# Editing an antibody Fv against a bacterial endonuclease/exonuclease/phosphatase family protein

The target is a bacterial protein of the endonuclease/exonuclease/phosphatase family.

Target sequence: MMVVNIHAVNFSLGVDVYSKQLLPIGDQIAHHSGPVIMAGDFNAWSRRRMNALYRFAREMSLRQVRFTDDQRRRAFGRPLDFVFYRGLNVSEASVLVTRASDHNPLLVEFSPGKPDK

Starting design, numbered sequentially along each chain: VH: EVQLQESGPSLVKPSQTLSLTCSVTGDSITRGERSWIRKFPGNKLEYMGYINRIGYTNYHPSLKSRISITRDTSKNQYYLQLNSVTTEDTATYYCARLDYDYWGQGTSVTVSS VL: DIVLTQSPATLSVTPGDSVSLSCRASQSVYDLLHWYQQKSHESPRLLIKYADERLSGIPSRFSGSGSGTDFTLSINSVETEDFGMYFCQQDFDDPPTFGGGTKLEIK

Here is the predicted structure of the unmutated complex.
């Protein structure tokens, strides 16, 4: 199982810089044959950043964890923190509301699963 | 110049397996997501499924029990197999790479006894 | 899966009219909503990607708007070459899906 922890660049003068930081990660994920978890602060606060992130995830066969009562930290209406996965099943997903940080913690439980064909 | 071309039978009997080939020139099938889409009589489109650059597949839930998308990278081809067809599978079938808006010409398939 | 509902199913217009085609998603797809045109006997053609990004070579009379669940394709001053089918498509969540389509036809 591969686990990738991401803190994407907070500011750039275009989506190209944002997307380029994902390329080396994509190469590692593409060559990995087992389950993958990719999580962190993706700083996808703009439409173009979010579109680039979702395109990247789809190209790597990563699904996003969906949260009920989604209290993730947002900027300009878009969540900043994400959990993406491949080759696992999500059994639980929650956002813990806290005043201890400006980002609410994400809790996700996975179980083993068959990869989608 | 990129070209996609569908090939396969134009007539298939009910309960048989429909098998189609997409032959691709000018682009490697491992460089992006490769899709199968069909258009029914009455002009409705259905996204049947895809095989992505790393070989993973995803299928429309209504087809999941009987669809298979595979590829042969040495021939630069990818394939659609649809089992247990009925007359409701009569459609024009397209292979496509949607992110670049590359489409085949489509191949008309009739399912009839 | 995410259902895309297009309305109206048929839109009858005279060349020169301006029209709006609606696509509504069953849940938010953010901006990952695309518009295709398909004329008789042709393969589909991408007009608008990511809700509002017109592709190179697509006439400026076509425009897209919306985000989340409600999206609109607008055609200002319809030309005779514009008649045909229009589909929205999402690739935010798997499986990707098309809407049911809107037929744009001459009145």
């Amino acid at each position: 199982m591969m686990v990738v922890n991401i803190h994407a660049v907070n500011f750039s003068l275009g989506v190209d810089v944002y997307s380029k930081q994902l390329l080396p990660i994509g190469d590692q994920i593409a060559h990995h044959s087992g389950p993958v978890i990719m999580a962190g602060d993706f700083n996808a606060w703009s439409r173009r950043r979010m579109n680039a992130l979702y395109r990247f995830a789809r190209e790597m066969s990563l699904r996003q964890v969906r949260f009920t009562d989604d209290q993730r930290r947002r900027a300009f209406g878009r969540p900043l923190d994400f959990v993406f996965y491949r080759g696992l099943n999500v059994s639980e997903a929650s956002v813990l509301v806290t005043r201890a940080s400006d980002h609410n913690p994400l809790l996700v439980e996975f179980s083993p699963g068959k990869p989608d064909k | 110049e990129v070209q996609l071309q569908e090939s396969g039978p134009s007539l298939v009997k009910p309960s048989q397996t429909l098998s189609l080939t997409c032959s691709v020139t000018g682009d490697s099938i491992t460089r992006g997501e490769r899709s199968w889409i069909r258009k029914f009589p009455g002009n409705k489109l259905e996204y049947m499924g895809y095989i992505n650059r790393i070989g993973y597949t995803n299928y429309h839930p209504s087809l999941k029990s009987r669809i298979s998308i595979t590829r042969d990278t040495s021939k630069n081809q990818y394939y659609l197999q649809l089992n247990s067809v009925t007359t409701e599978d009569t459609a024009t079938y397209y292979c496509a790479r949607l992110d670049y808006d590359y489409w085949g010409q489509g191949t008309s398939v009739t399912v009839s006894s | 899966d995410i259902v895309l509902t297009q309305s109206p199913a048929t839109l009858s217009v005279t060349p020169g009219d301006s029209v709006s085609l609606s696509c509504r998603a069953s849940q938010s797809v953010y901006d990952l909503l695309h518009w295709y045109q398909q004329k008789s006997h042709e393969s589909p053609r991408l007009l608008i990607k990511y809700a509002d990004e017109r592709l190179s070579g697509i006439p400026s009379r076509f425009s897209g708007s919306g985000s989340g669940t409600d999206f609109t394709l607008s055609i200002n001053s319809v030309e005779t070459e514009d008649f045909g089918m229009y589909f929205c498509q999402q690739d935010f969540d798997d499986p990707p899906t098309f809407g049911g389509g809107t037929k744009l036809e001459i009145k």

All structures and binding effects here are computed, and none has been tested in the laboratory.

## Step 1: VL Y30G/D31P/F92L

What happens when two aromatic rings and an acid give way to glycine, leucine and proline?

Prediction: VL Y30G/D31P/F92L is expected to be deleterious, so the start remains the working design. Originally, VL Tyr30 rests against target Met50 and Pro79, VL Asp31 pairs with target Arg78, and VL Phe92 lies against target Tyr54, Gln64 and Arg66. Losing these contacts could explain the result, but the variant cannot be placed reliably on the target.

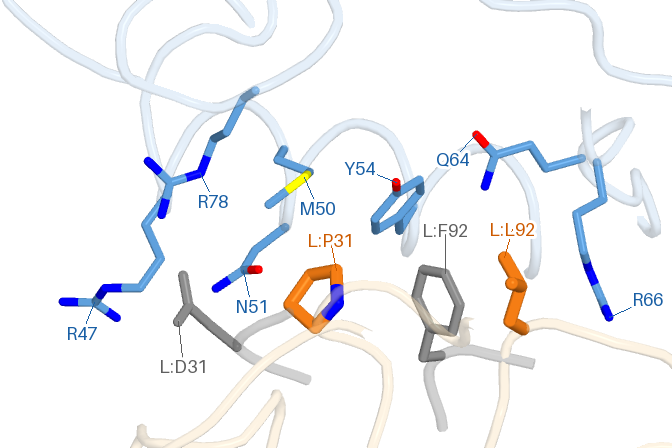
VL F92L and D31P near target Arg47, Tyr54, Arg66 and Arg78, with old side chains gray, new ones orange and target residues blue. In every panel, a dashed line is a polar contact in that particular model; the text counts only contacts that most of the models share.

## Step 2: VL F92Y/D94H

How does CDR-L3 respond to an added hydroxyl and a histidine in place of an acid?

Prediction: VL F92Y/D94H is predicted to bind far better and becomes the working design. VL Tyr92 keeps the ring's contacts with target Tyr54, Gln64 and Arg66, and adds a hydrogen bond from its backbone to Gln64. VL His94 gives up the aspartate's salt bridge to target Arg58 and only grazes Arg63. That loss may be affordable because VL Asp91 pairs with target Arg58 in this design. Neither edit can be credited alone.

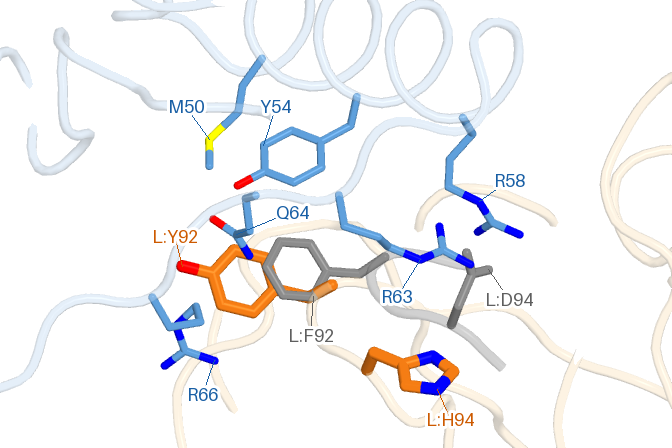
VL F92Y and D94H with target Tyr54, Arg58, Arg63, Gln64 and Arg66.

## Step 3: VL Y30F/D91F/Y92F

What does phenylalanine do at these three positions?

Prediction: VL Y30F/D91F/Y92F is modeled as strongly deleterious and is dropped. VL Phe30 keeps target Met50 but loses Arg78, Pro79 and the tyrosine's hydrogen bond to Arg74. VL Phe91 touches target Arg58 without the former salt bridge, and VL Phe92 retains only target Tyr54. The binder shifts, and VL Gln27 loses its hydrogen bond to target Arg66. This arginine-rich surface appears to need polar partners as well as rings.

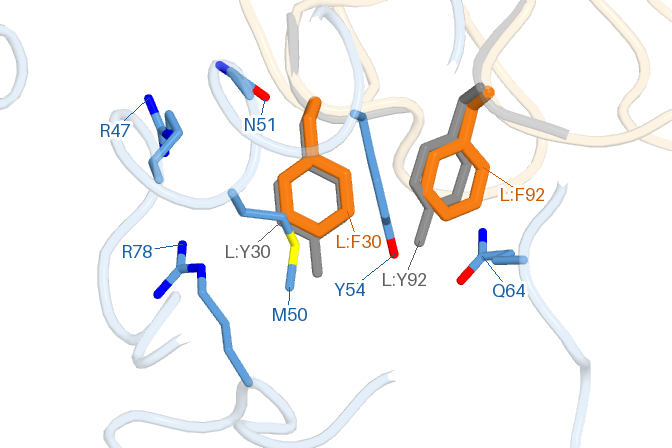
VL Y30F and Y92F near target Met50, Tyr54, Gln64 and Arg78, with the old binder overlaid on the new pose.

## Step 4: VL D52E

Does the length of this CDR-L2 acid matter?

Prediction: VL D52E is predicted to be neutral, so aspartate stays. Both acids form a salt bridge with target Arg47, and the longer glutamate also lies against it. The flexible arginine probably accommodates either reach.

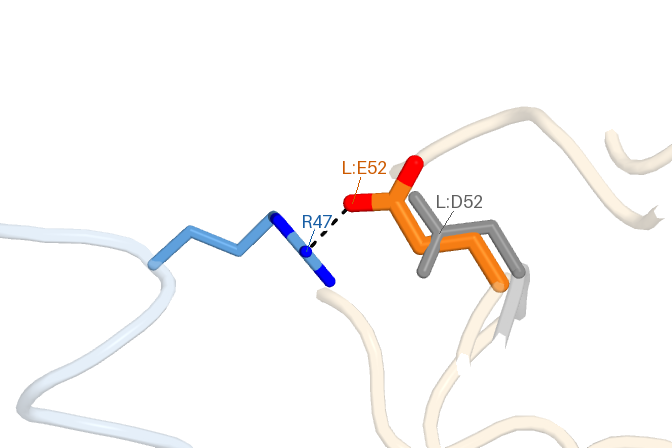
VL D52E beside target Arg47.

## Step 5: VH R53K/I54D/Y56W

What follows from a different base, a new acid and a larger ring in CDR-H2?

Prediction: VH R53K/I54D/Y56W is expected to be beneficial and is carried forward. The old VH Arg53 hydrogen-bonds to the backbone of target Glu59 but sits near the like charge of Arg86, whereas lysine only brushes target Ala30, Glu59 and Met60. VH Asp54 trades isoleucine's packing against target Ser33 and Arg86 for light contact with Ala30 and Arg86. VH Trp56 keeps target Gly87 and exchanges Gly113, Lys114 and Pro115 for Gly34 and Arg86. Better charge balance near target Arg86 is one possible explanation.

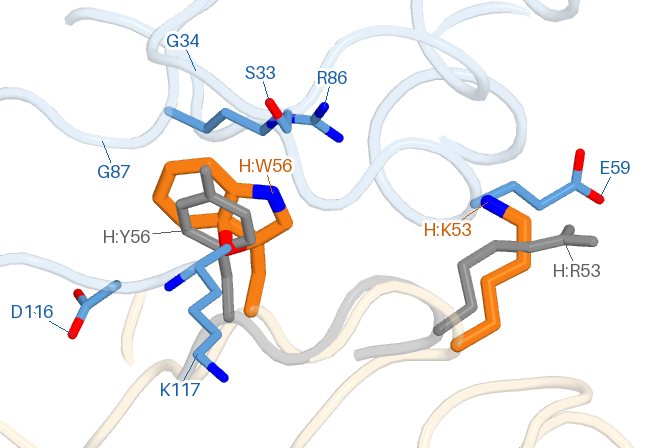
VH Y56W and R53K near target Gly34, Glu59, Arg86 and Gly87, with the old binder overlaid on the new pose.

## Step 6: VH E33Q/G55Y/W56Q

How do two glutamines and a tyrosine fare in VH?

Prediction: VH E33Q/G55Y/W56Q is predicted to bind worse and is set aside. VH Gln33 replaces a salt bridge to target Arg58 with hydrogen bonds to that residue's backbone and to Ser61. VH Gln56 hydrogen-bonds to target Arg86 but loses Gly34 and Gly87. VH Tyr55, like the glycine, finds no stable partner. The new bonds may not repay the lost charge and ring surface.

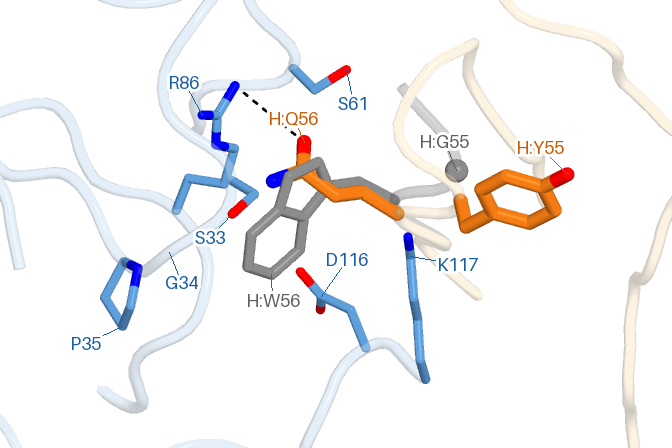
VH W56Q and G55Y with target Gly34, Ser61, Arg86 and Asp116.

## Step 7: VL D93G

What is the effect of removing this CDR-L3 side chain?

Prediction: The computed effect of VL D93G is deleterious, so aspartate is retained. VL Asp93 both rests against target Arg66 and forms a salt bridge with it, while glycine hardly reaches it. The binder shifts and gains VH contacts with target Arg63 and Ala30, which apparently do not compensate. As a lone edit, this is direct evidence for the aspartate's value.

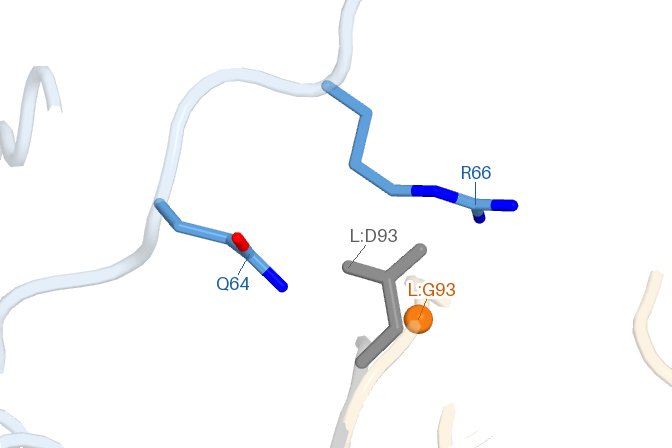
VL D93G beside target Gln64 and Arg66.

## Step 8: VH D54V and VL Y50Q/D52E

What happens when a valine in CDR-H2 accompanies glutamine and glutamate in CDR-L2?

Prediction: VH D54V with VL Y50Q/D52E is expected to bind far worse and is discarded. VH Val54 settles against target Ala30, leaving no acid at this position near Arg86. VL Gln50 preserves the tyrosine's contacts with target Arg47 and Asn51 and adds a hydrogen bond to Asn51. VL Glu52 still pairs with target Arg47. Since VL D52E alone is neutral, suspicion falls on the other two edits, but the contacts do not explain so large a loss.

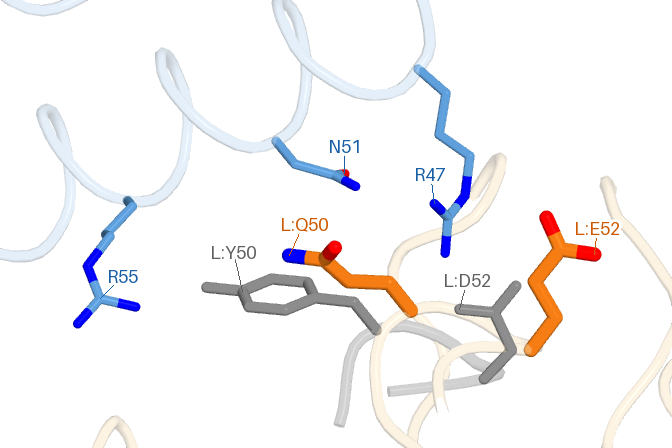
VL Y50Q and D52E with target Arg47, Asn51 and Arg55.

## Step 9: VH E33S and VL D31S/H94K

How does the design respond to losing two acids and gaining a lysine?

Prediction: VH E33S with VL D31S/H94K is predicted to be deleterious, leaving the working design unchanged. VH Ser33 loses the salt bridge to target Arg58. VL Ser31 loses the one to target Arg78 but hydrogen-bonds to Asn51. VL Lys94 stays against target Arg63 and adds a bond to the Leu62 backbone. A more positive binder probably suits this basic surface less well.

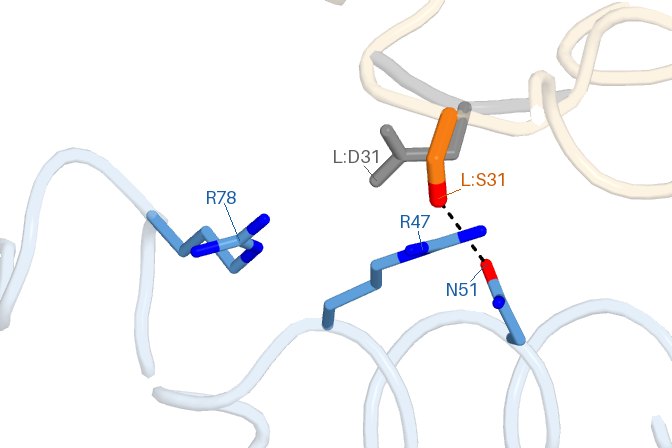
VL D31S with target Arg47, Asn51 and Arg78.

## Step 10: VL Y30F/D93E

What comes of removing a hydroxyl and lengthening an acid?

Prediction: Modeled binding is worse with VL Y30F/D93E, and neither edit is kept. VL Phe30 preserves packing against target Met50, Arg78 and Pro79 but has no hydroxyl to bond with Arg74. VL Glu93 loses the salt bridge to target Arg66 despite keeping its charge. New salt bridges to target Arg47 and Arg55 form elsewhere, yet seem not to offset these losses.

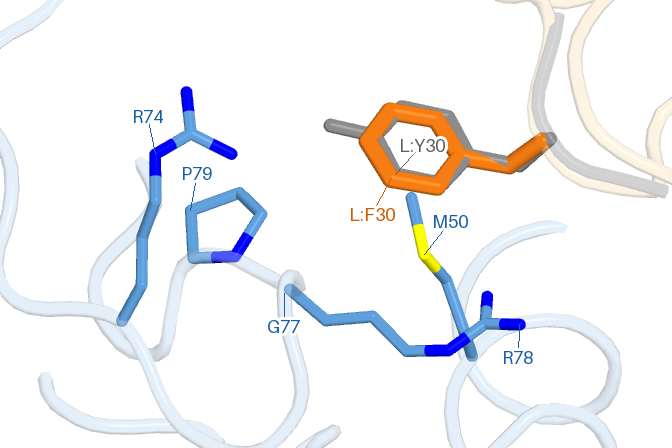
VL Y30F with target Met50, Arg74, Arg78 and Pro79.

## Step 11: VL Y30V/D52N

How do a small branched residue and a neutral amide compare with a ring and an acid?

Prediction: VL Y30V/D52N is predicted to be strongly deleterious and is dropped. Of the tyrosine's target partners, VL Val30 keeps only Met50, and VL Asn52 cannot maintain the salt bridge to target Arg47. The binder moves, and VH Asn52 loses its hydrogen bond to target Ser61. Weakening two VL anchors together may unsettle the wider interface.

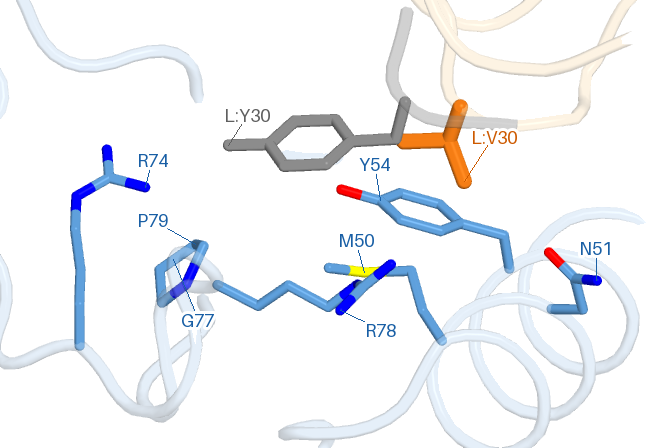
VL Y30V with target Met50, Tyr54, Arg74, Arg78 and Pro79.

## Step 12: VH W56Y

What does restoring the starting tyrosine do?

Prediction: VH W56Y is expected to be neutral, and tryptophan stays. In a shifted pose, tyrosine keeps target Gly34 and Gly87, leaves Arg86, and reaches Pro35, Gly113, Lys114 and Pro115. VH Glu33 switches its salt bridge from target Arg58 to Arg63. Either ring seems to serve, which suggests that the gain in step 5 owes more to the other two edits.

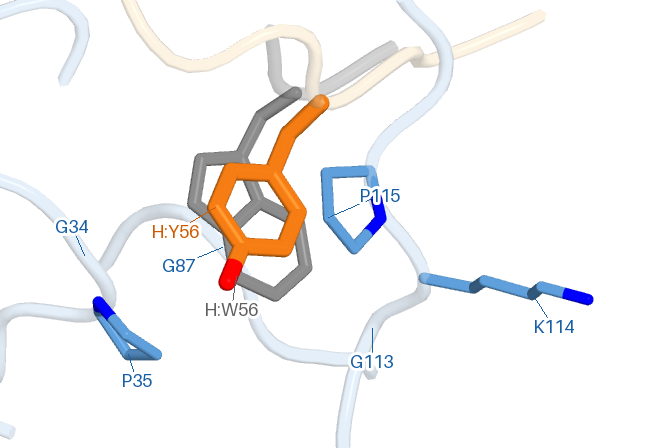
VH W56Y near target Gly34, Gly87, Lys114 and Pro115, with the old binder overlaid on the new pose.

## Step 13: VH N52T

How does threonine compare with asparagine here?

Prediction: VH N52T is predicted to bind worse, so asparagine remains. Threonine still touches target Ser61 but loses the hydrogen bond to it, and VH Tyr50 also loses contact with that serine. The amide's reach probably fits better, even though the variant gains contacts with target Gly113, Lys114 and Asp116.

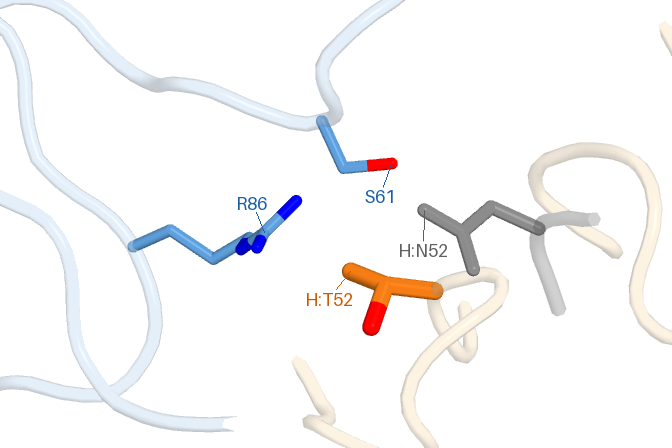
VH N52T with target Ser61 and Arg86.

## Step 14: VL D31T

What happens when threonine replaces this CDR-L1 acid?

Prediction: VL D31T leaves predicted binding about the same and is not adopted. The aspartate's contact with target Arg47 and salt bridge to Arg78 give way to a hydrogen bond with Asn51. The trade appears even, so not every salt bridge is indispensable.

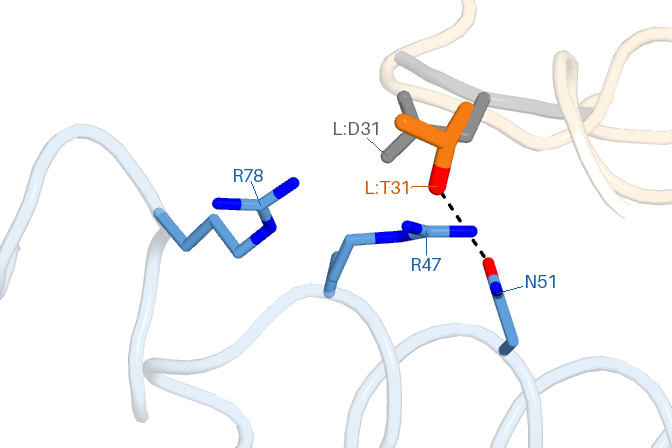
VL D31T with target Arg47, Asn51 and Arg78.

## Step 15: VH T57Y

What does a second ring beside VH Trp56 do?

Prediction: VH T57Y is predicted to be beneficial and joins the working design. Threonine only skims target Asp116, whereas tyrosine lies against Pro115, and aromatic rings often pair well with proline. The binder also shifts: VH Glu33 pairs with target Arg63, VH Lys53 bonds to the backbone of target His32, and VH Asp54 meets target Ser33. VH Tyr50 and Trp56 leave target Ser61 and Gly34, respectively. The gain may reflect both the ring contact and the repositioning.

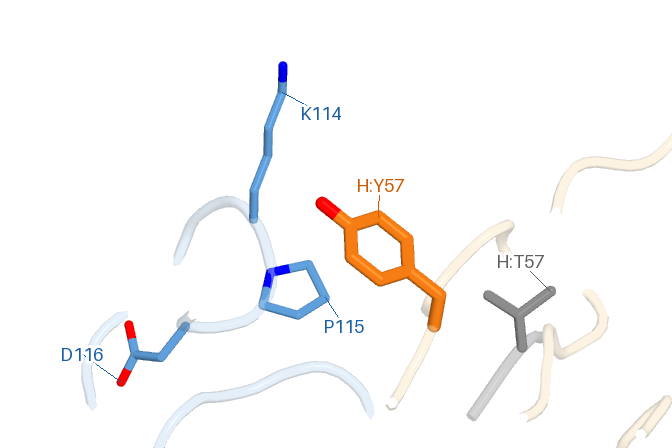
VH T57Y with target Lys114, Pro115 and Asp116.

## Step 16: VH W56Q/Y100N and VL D91E

What results when two rings become amides and an acid grows longer?

Prediction: VH W56Q/Y100N with VL D91E is expected to bind far worse and is discarded. VH Trp56 now spans target Gly87 to Asn89 and Gly113 to Pro115, while glutamine makes only glancing contacts. VH Asn100 loses the tyrosine's faint contact with target Glu59. VL Glu91 keeps the salt bridge to target Arg58 but loses its backbone hydrogen bond to it. Lost tryptophan packing is a plausible cause, though it is not isolated here.

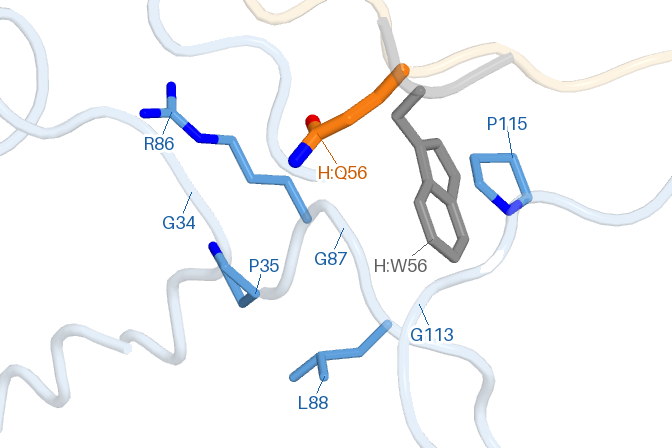
VH W56Q with target Gly34, Arg86, Gly87, Leu88 and Pro115.

## The resulting design

The best design overall comes from step 15. It carries VH R53K/I54D/Y56W/T57Y and VL F92Y/D94H, and is predicted to bind far better than the start, with a confidently modeled interface.

Final sequence: VH: EVQLQESGPSLVKPSQTLSLTCSVTGDSITRGERSWIRKFPGNKLEYMGYINKDGWYNYHPSLKSRISITRDTSKNQYYLQLNSVTTEDTATYYCARLDYDYWGQGTSVTVSS VL: DIVLTQSPATLSVTPGDSVSLSCRASQSVYDLLHWYQQKSHESPRLLIKYADERLSGIPSRFSGSGSGTDFTLSINSVETEDFGMYFCQQDYDHPPTFGGGTKLEIK

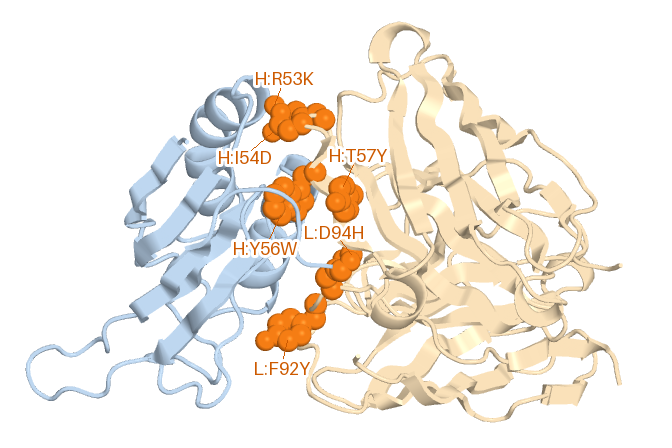
The whole final complex, with the target pale blue, the binder pale orange and side chains that differ from the start as orange spheres.

## What this target wants from a binder

The predictions favor well-placed acids facing the target's arginines: VL Asp93 at Arg66, VL Asp91 at Arg58, either acid at VL position 52 for Arg47, VH Glu33 at Arg58 or Arg63, and VH Asp54 at Arg86. The evidence is clearest for VL Asp93, while VL position 31 also accepts threonine.

They also favor aromatic packing combined with hydrogen bonds. VL Tyr30 covers target Met50 and Pro79 while bonding to Arg74, VL Tyr92 covers target Tyr54, Gln64 and Arg66, and VL Tyr50 meets target Asn51. In VH, the preferences are asparagine at 52 for target Ser61, tryptophan or tyrosine at 56 near target Gly87, and tyrosine at 57 against target Pro115.

The models argue against VL D93G and VH N52T individually. From combined edits, and so with less certainty about each position, they also discourage shrinking the interface rings, removing the VL tyrosine hydroxyls and making the binding surface more positive.